# Two Helices Against a DUF306 Domain: Mutations at a Mixed Polar and Hydrophobic Site

## The target and its site

The target is a DUF306 domain-containing protein from an unclassified member of the Ignavibacteriota, a bacterial group. The sequence used here may be one domain of it.

Target sequence: MKRVLLIIISTLLLASCSENIDQSFSASGDNPMWNLSISKEKDVRFSMKGMDKEIVYNMGDEKYTESLHKHQEGNTLLEFNILERECHNYTKEKTETFQVIIRLNGDKFLGCGQFRD

The binder is a minibinder of 63 residues, and its starting sequence is the first working design.

Starting binder sequence: SVEERLDRQSRTVQEQEHRFNKLIARAERDGSPEARREKAELFRQQREQRDPYIDAVDRAMAQ

The two are predicted to dock like this:
């Protein structure tokens, strides 16, 4: 009884600790122009006009919707929230399903995003 | 509710972001010293309008 109960509890905890998203995500904004992408393999790419280099890393199985994600790259702290909130992309003239907040060393930026595939 | 207020603020912020982006693009095309100063002021105003909304979203997510 105790060994069976312990296995059940451990299994439930492991299942609740991961987010399984099998789609790519893309987002963008303006002033300055910036782009964020997260591949199915969870490779993150972030670029912004005026930055010397694109930020590229793998985030693993971290939850990244409805939560704050942080990544330190040298002296640059990139943070983002991907929020399920309707967002009108005026450049594409369409409504996307996510609002994206970017923070780059504390400076705040806003844009729209959508899952693809 | 808090979520209803945030949704309304989000729509307002998105409309204002679009308005600022159009004015900034016009100032960029002009390129004069006066237009460059106007562009800097437009960026400042754009941040002042969106930062309180972003802070409100952050507070709501922290609860």
């Amino acid at each position: 009884m105790k060994r069976v109960l312990l296995i059940i509890i451990s299994t439930l905890l492991l299942a609740s600790c991961s987010e399984n998203i099998d789609q790519s995500f893309s987002a963008s904004g303006d002033n300055p122009m910036w782009n964020l992408s997260i591949s199915k393999e969870k490779d993150v790419r972030f670029s912004m006009k005026g930055m010397d280099k694109e930020i590229v890393y793998n985030m693993g199985d971290e939850k990244y919707t409805e939560s704050l994600h942080k990544h330190q790259e040298g002296n640059t702290l990139l943070e983002f929230n991907i929020l399920e909130r309707e967002c009108h992309n005026y450049t594409k003239e369409k409504t996307e399903t996510f609002q994206v907040i970017i923070r780059l060393n504390g400076d705040k930026f806003l844009g729209c995003g959508q899952f693809r595939d | 509710s808090v979520e209803e207020r945030l949704d309304r603020q989000s729509r307002t912020v998105q409309e204002q972001e679009h308005r600022f982006n159009k004015l900034i693009a016009r100032a960029e095309r002009d390129g004069s010293p006066e237009a460059r100063r106007e562009k800097a002021e437009l960026f400042r105003q754009q941040r002042e309008q969106r930062d309180p909304y972003i802070d409100a979203v952050d507070r709501a997510m922290a609860q």

The binder meets the target with two helices, called helix 1 and helix 2 below. The target's site is mixed. Its strands offer hydrophobic side chains (L83, I101, F109, L110) beside basic ones (R85, R103, K108) and polar ones (N81, Q99). Loops at the edges add D30, N31, P32, E86 and Y90. A binder must therefore satisfy charge and bury greasy surface within a small area.

In the starting model, binder residues E3 and D7 on helix 1 form salt bridges with target R85, while D55 and D58 on helix 2 pair with target K108 and R103. Between these charges, binder I54 and V57 cover target I101, and binder F43 and I24 rest against target N31.

Structures and binding effects alike are computed, the effects by scoring interfaces that a model generated. Nothing is measured, so whether any of these designs really binds is unknown.

Each variant below is compared with the working design of that moment, which changes only when a variant is predicted to improve on it.

## F43Y

F43 sits on helix 2, where its ring lies against target N31. The mutation F43Y keeps the aromatic ring and adds a hydroxyl group.

Predicted binding is essentially unchanged, and the working design keeps F43. Y43 rests on the same target residue, N31. The likely reason for the small effect is that the ring, common to both residues, supplies most of the contact.

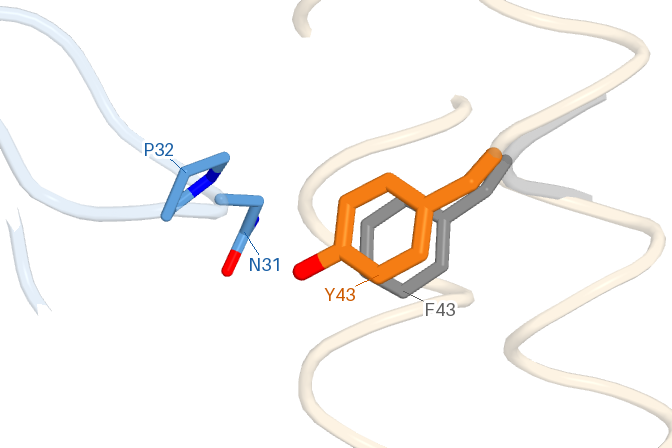
F43Y in close-up, with the old side chain in gray, the new one in orange, and target residues N31 and P32 in blue. Dashes in these pictures mark polar contacts in a single prediction; only those that persist from model to model count as bonds in the text.

## H18L

H18, on helix 1, lies against target Y90. The mutation H18L replaces a polar aromatic ring with a purely aliphatic side chain.

The mutation is computed to be unfavorable, and H18 stays. L18 still leans on Y90, so contact alone is not what is missing; leucine probably suits the tyrosine less well because it lacks histidine's aromatic and polar character. Elsewhere, binder R50 trades its hydrogen bond to the backbone of target K108 for one to the backbone of target D30.

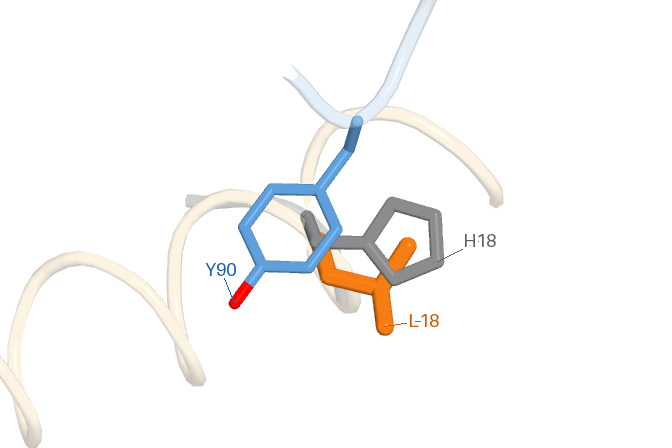
H18L beside target residue Y90.

## E3Q

E3, near the start of helix 1, forms a salt bridge with target R85. The mutation E3Q removes the negative charge while keeping nearly the same size and shape.

This change is predicted to be harmless: predicted affinity stays about where it was, and E3 is retained. Q3 makes a hydrogen bond to R85 in place of the salt bridge. Binder D7 also pairs with R85, which may be why one lost charge costs so little.

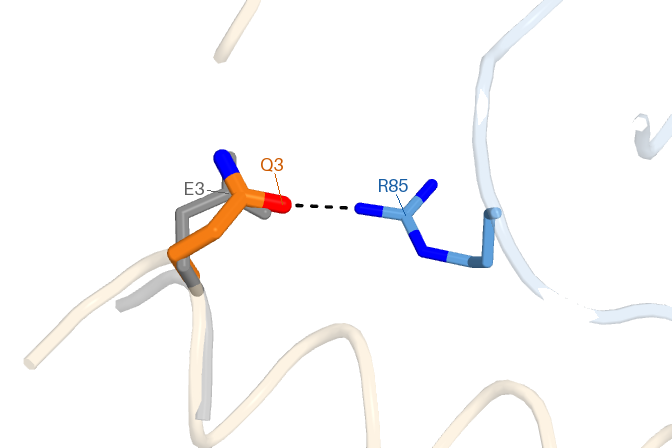
E3Q beside target residue R85.

## D7E and Q14E

This variant carries two mutations on helix 1. D7 forms a salt bridge with target R85. Q14 hydrogen-bonds to the backbone of target E86 and H88 and touches the side chain of C87. D7E lengthens an acidic side chain, whereas Q14E turns a neutral one acidic.

Together they are predicted to destabilize the complex severely, and neither is carried forward. The model no longer places the binder with confidence, so there are no new contacts to interpret. A negative charge at position 14, close to acidic E86, is a plausible source of trouble, but the pair was not separated and D7E may share the blame.

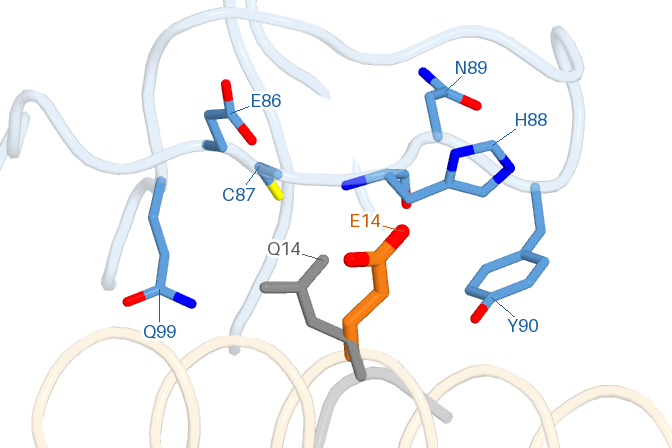
Q14E, laid onto the earlier design's pose, among target residues E86, C87, H88, N89, Y90 and Q99.

## E3Y and I54Y

Two mutations again, one on each helix. E3 holds its salt bridge with target R85, and I54, on helix 2, covers target I101 and K108. Both become tyrosine.

Predicted binding is greatly reduced, and the working design keeps E3 and I54. No reliable interface is modelled. One inference is that tyrosine is too bulky for the space isoleucine fills, though this variant cannot show which mutation does the damage.

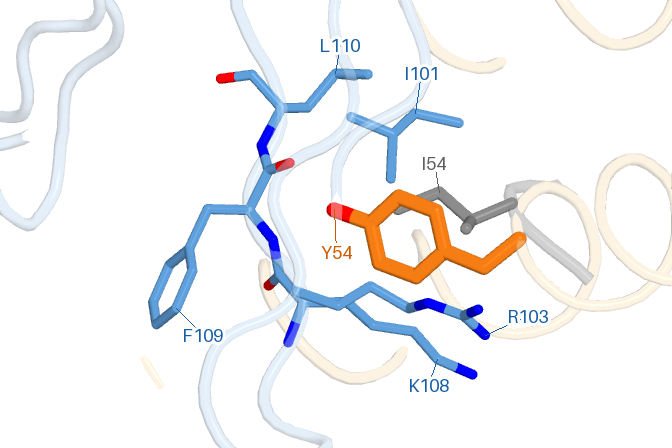
I54Y near target residues I101, R103, K108, F109 and L110.

## L6W

L6, on helix 1, only grazes target R85. The mutation L6W puts the largest natural side chain at this edge of the interface.

Predicted affinity decreases sharply, and L6 remains. W6 does gain a fuller contact with R85, yet binder D7 loses its salt bridge to that same arginine. The bulky indole probably competes with D7 for R85, a poor exchange for a charged pair.

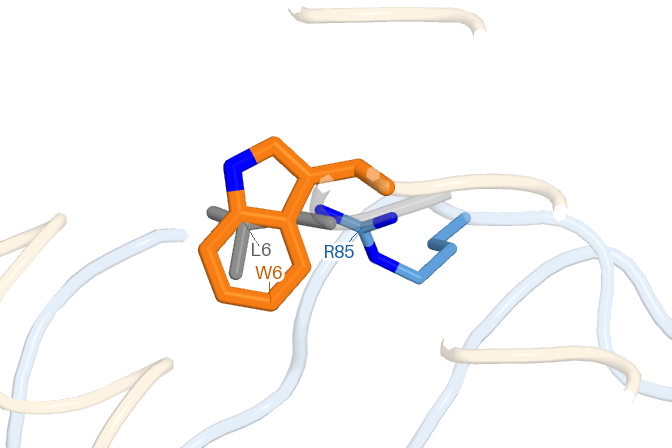
L6W beside target residue R85.

## F43H and V57M

Both mutations fall on helix 2. F43 rests on target N31, and V57 covers target I101. F43H makes the ring smaller and more polar; V57M swaps a compact branched side chain for a long flexible one.

The pair is computed to be unfavorable, and neither mutation is kept. H43 still contacts N31, but M57 makes only faint contact with target L83, R85 and I101. Binder R50 gains a contact with target F109, while M61 loses one with S67. The weaker hold on I101 suggests that methionine fits less snugly than valine, but the contribution of F43H is not isolated.

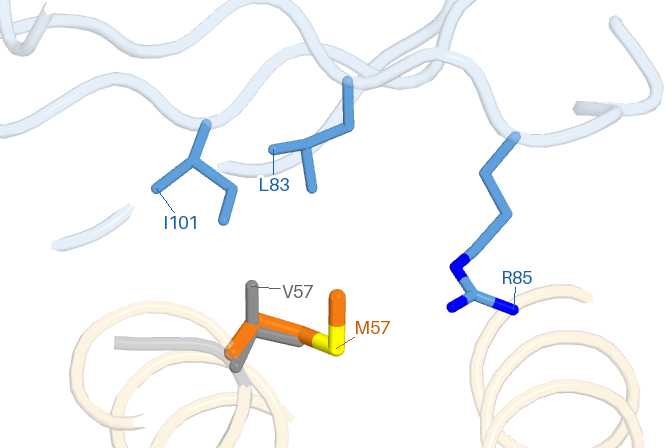
V57M near target residues L83, R85 and I101.

## I54S

I54 on helix 2 is tested alone here. It covers target I101 and K108, and the mutation I54S replaces it with a small, polar side chain.

The mutation is predicted to be very harmful, and I54 stays. The model offers no dependable pose. Serine has too little hydrophobic surface to replace isoleucine, which probably leaves I101 poorly covered.

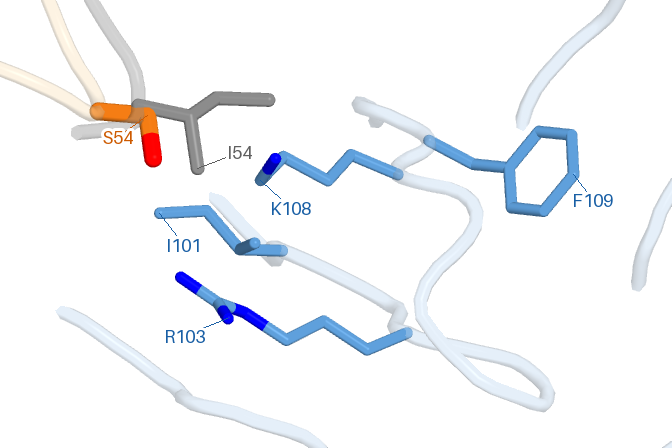
I54S, laid onto the earlier design's pose, near target residues I101, R103, K108 and F109.

## M61Q

M61, close to the end of helix 2, spreads over target E66, S67, N81 and L83. The mutation M61Q keeps a long side chain but makes it polar.

Predicted binding is about the same, and M61 is retained. Q61 hydrogen-bonds to N81 in place of methionine's broader contacts. In such a mixed patch, one polar interaction may roughly repay the lost hydrophobic contact.

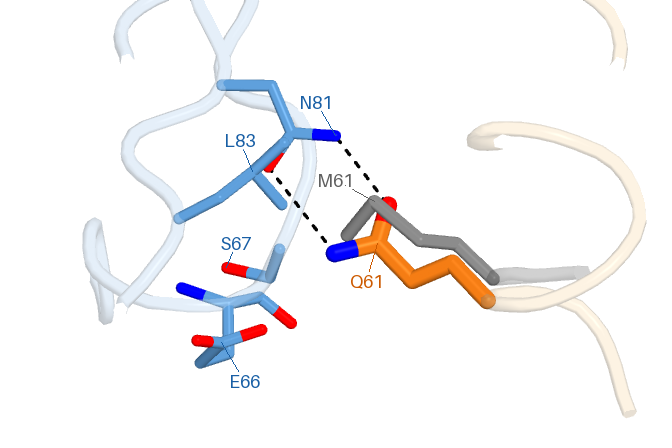
M61Q among target residues E66, S67, N81 and L83.

## Q46L

Q46, on helix 2, makes only slight contact with target N31. The mutation Q46L exchanges its polar amide for a hydrophobic side chain of similar size.

Predicted affinity increases, and L46 enters the working design. L46 now rests firmly against N31. Binder R50 adds contacts with target F109 and L110, and D51 adds one with K108, while Q14 loses its hydrogen bond to the backbone of E86 and I24 its contact with N31. The likely gain is hydrophobic surface that is buried rather than left idle.

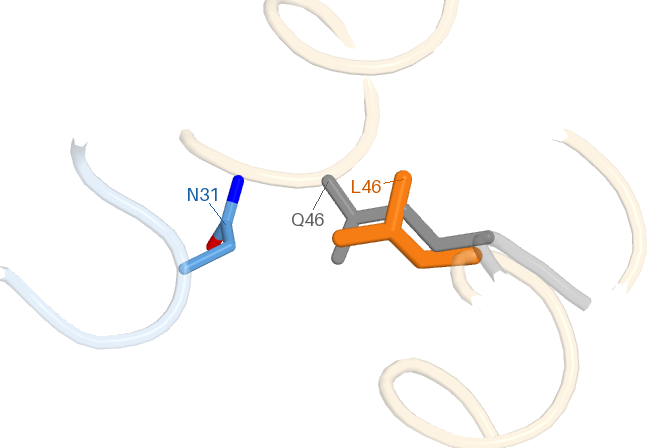
Q46L beside target residue N31.

## Y53F

Y53, on helix 2, hydrogen-bonds to target R85 and Q99, and its ring lies over Q99 and L110. The mutation Y53F removes only the hydroxyl group.

The complex is predicted to be neither stabilized nor destabilized to any real degree, and Y53 stays. F53 loses both hydrogen bonds but keeps its contacts with Q99 and L110. The ring therefore appears to matter more here than the hydroxyl.

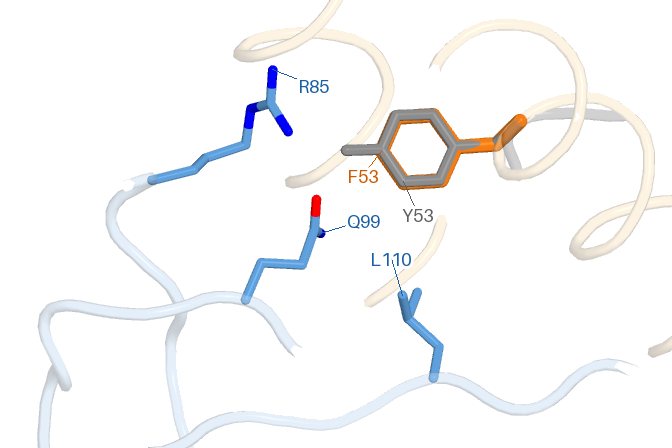
Y53F near target residues R85, Q99 and L110.

## R19E

R19 lies on helix 1 without a steady contact to the target. The mutation R19E reverses its charge.

Predicted binding is unchanged, and R19 is kept. E19 makes no steady contact either, which fits a position facing away from the interface.

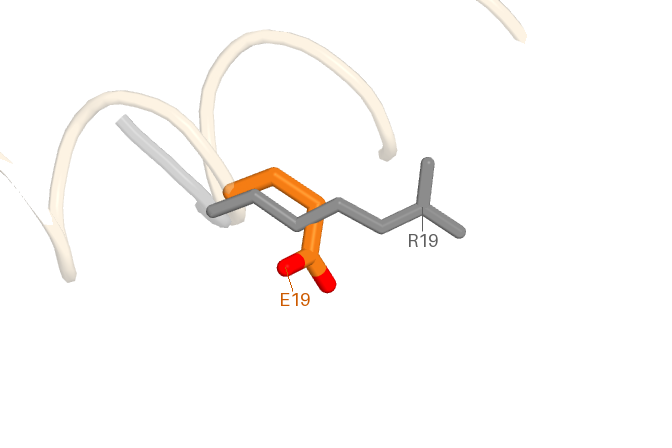
R19E, with no target residue close enough to be drawn.

## L6P and E17D

Both mutations are on helix 1. L6 skims target R85, and E17 has slight contact with target N31 and L110. L6P introduces proline, while E17D shortens an acidic side chain.

The combination is predicted to be strongly destabilizing, and the working design keeps L6 and E17. The modelled interface is no longer reliable. Proline disrupts helices and is the natural suspect, but E17D was not tested separately.

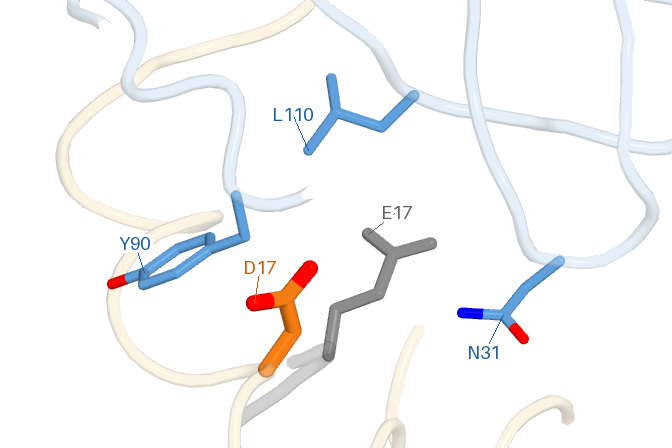
E17D, laid onto the earlier design's pose, near target residues N31, Y90 and L110.

## E17R

E17 is now changed alone. Its contacts with target N31 and L110 are slight, and the mutation E17R replaces its negative charge with a positive one on a longer side chain.

Predicted affinity falls steeply, and E17 stays. No trustworthy pose is produced. E17's faint contacts do not explain so large a loss; the reversed charge or added length may be responsible.

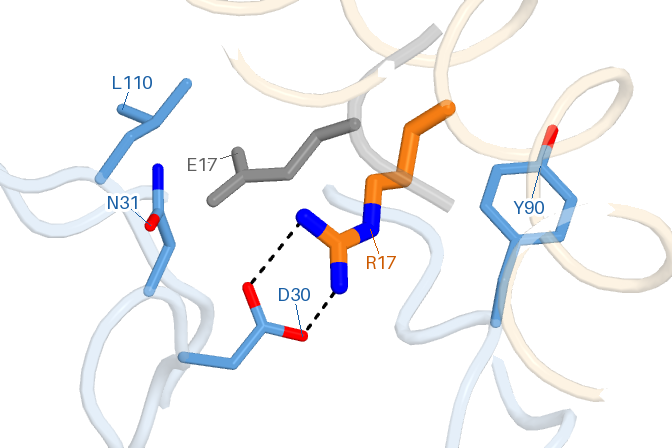
E17R near target residues D30, N31, Y90 and L110.

## Y53L

Y53 on helix 2 still hydrogen-bonds to target R85 and Q99 and covers Q99 and L110. The mutation Y53L removes the ring as well as the hydroxyl.

Predicted binding is reduced, and Y53 remains. L53 makes only light contact with Q99 and L110. Binder L6 gains contact with R85, and Q14 and E15 with Y90, but Q14 leaves C87. Since phenylalanine was tolerated here, the loss probably comes from the missing aromatic surface.

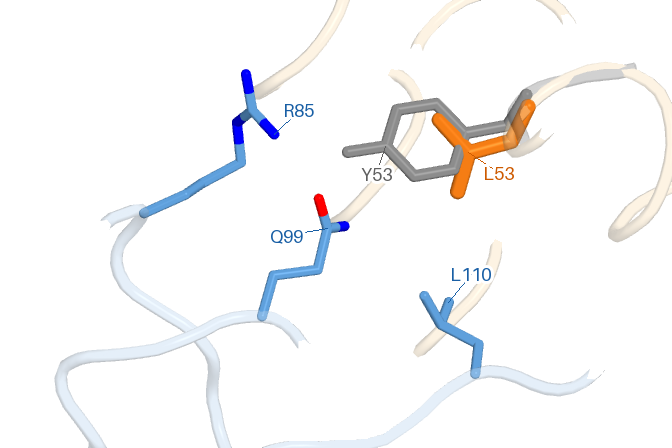
Y53L near target residues R85, Q99 and L110.

## F43Y, with L46 present

F43 still rests on target N31, but its helix 2 neighbor at position 46 is now leucine. The mutation is the same F43Y as before.

This time it is computed to be favorable, and Y43 joins L46 in the working design. Y43 touches N31 just as F43 did. Binder N21 now lies against N31 instead of hydrogen-bonding to it, and M61 loses contact with N81. These contacts do not explain the gain. The changed background, with L46 present, may be what lets tyrosine help.

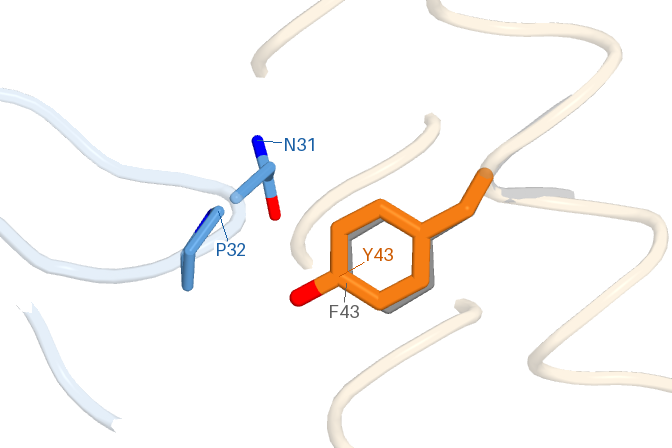
F43Y, in the design carrying L46, near target residues N31 and P32.

## P52G

P52 belongs to helix 2 and has no steady contact with the target. The mutation P52G replaces the most rigid residue with the most flexible.

The mutation is predicted to be harmful, and P52 stays. G52 does not reach the target either, but its neighbors shift: R50 hydrogen-bonds to the backbone of target D30 instead of K108, D51 loses its contact with K108, and N21 returns to hydrogen-bonding with N31. Glycine's flexibility may loosen how this stretch is held.

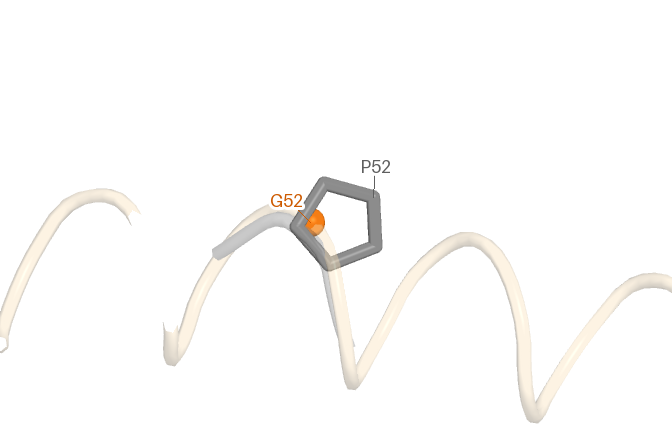
P52G, with no target residue close enough to be drawn.

## L46V and D55N

Both mutations are on helix 2. L46 rests on target N31, and D55 forms a salt bridge with target K108. L46V trims the aliphatic side chain; D55N removes the charge but keeps the size.

Predicted binding is improved, and both mutations are carried forward. V46 keeps its contact with N31, and N55 makes a hydrogen bond to K108. The backbone of binder E17 also gains a hydrogen bond to N31, while N21 and D51 lose contacts with N31 and K108. A smaller side chain at 46 and a neutral partner for K108 both appear compatible with this site, but the gain cannot be assigned to either.

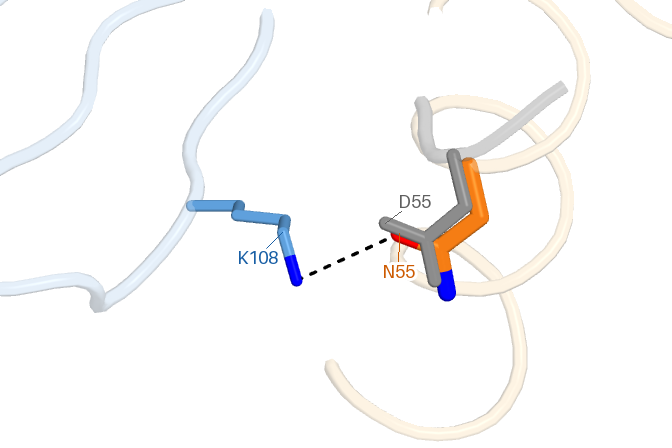
D55N beside target residue K108.

## The final design

This last variant is the best overall, with predicted binding far better than the starting design's. It differs from the start by F43Y, Q46V and D55N.

Final binder sequence: SVEERLDRQSRTVQEQEHRFNKLIARAERDGSPEARREKAELYRQVREQRDPYINAVDRAMAQ

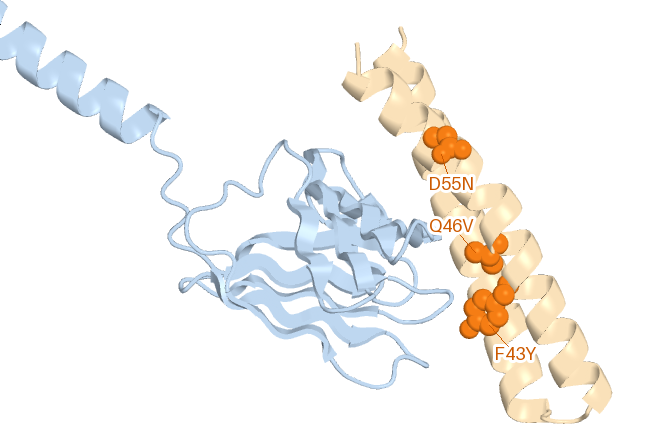
The whole final complex, with the target in pale blue, the binder in pale orange, and the changed side chains Y43, V46 and N55 as orange spheres.

## What this target wants from a binder

The predictions favor a hydrophobic center on helix 2. Position 54 carries much of it and favors isoleucine over target I101 and K108: serine alone is very costly, and tyrosine fails in a pair. Position 53 wants an aromatic ring over Q99 and L110, with or without a hydroxyl. Valine at 57 covers I101; methionine looks doubtful, though it was tried only alongside F43H.

Near target N31, position 46 favors a compact aliphatic side chain over glutamine. Leucine helps by itself, while valine's benefit is entangled with D55N. Tyrosine at 43 is favored once leucine occupies 46, but is merely neutral before that.

Around the basic residues, polarity matters, yet full charge is not always needed. Glutamine serves as well as glutamate at 3, facing R85, and asparagine at 55 is compatible with K108. D7 also pairs with R85, and a bulky tryptophan at 6 is predicted to disturb that pairing. On the rest of helix 1, histidine at 18 is preferred to leucine against Y90, and glutamate at 17 should not become arginine. Q14 is best left neutral, with the caution that Q14E was tested only with D7E.

Some positions are forgiving: 61 accepts methionine or glutamine, and 19 tolerates a charge reversal. Lack of contact is no guarantee of freedom, however, since replacing P52 with glycine is predicted to hurt. The predictions favor keeping the helices intact, filling the center with well-fitted hydrophobic side chains, and surrounding it with modest polar partners rather than bulk or misplaced charge.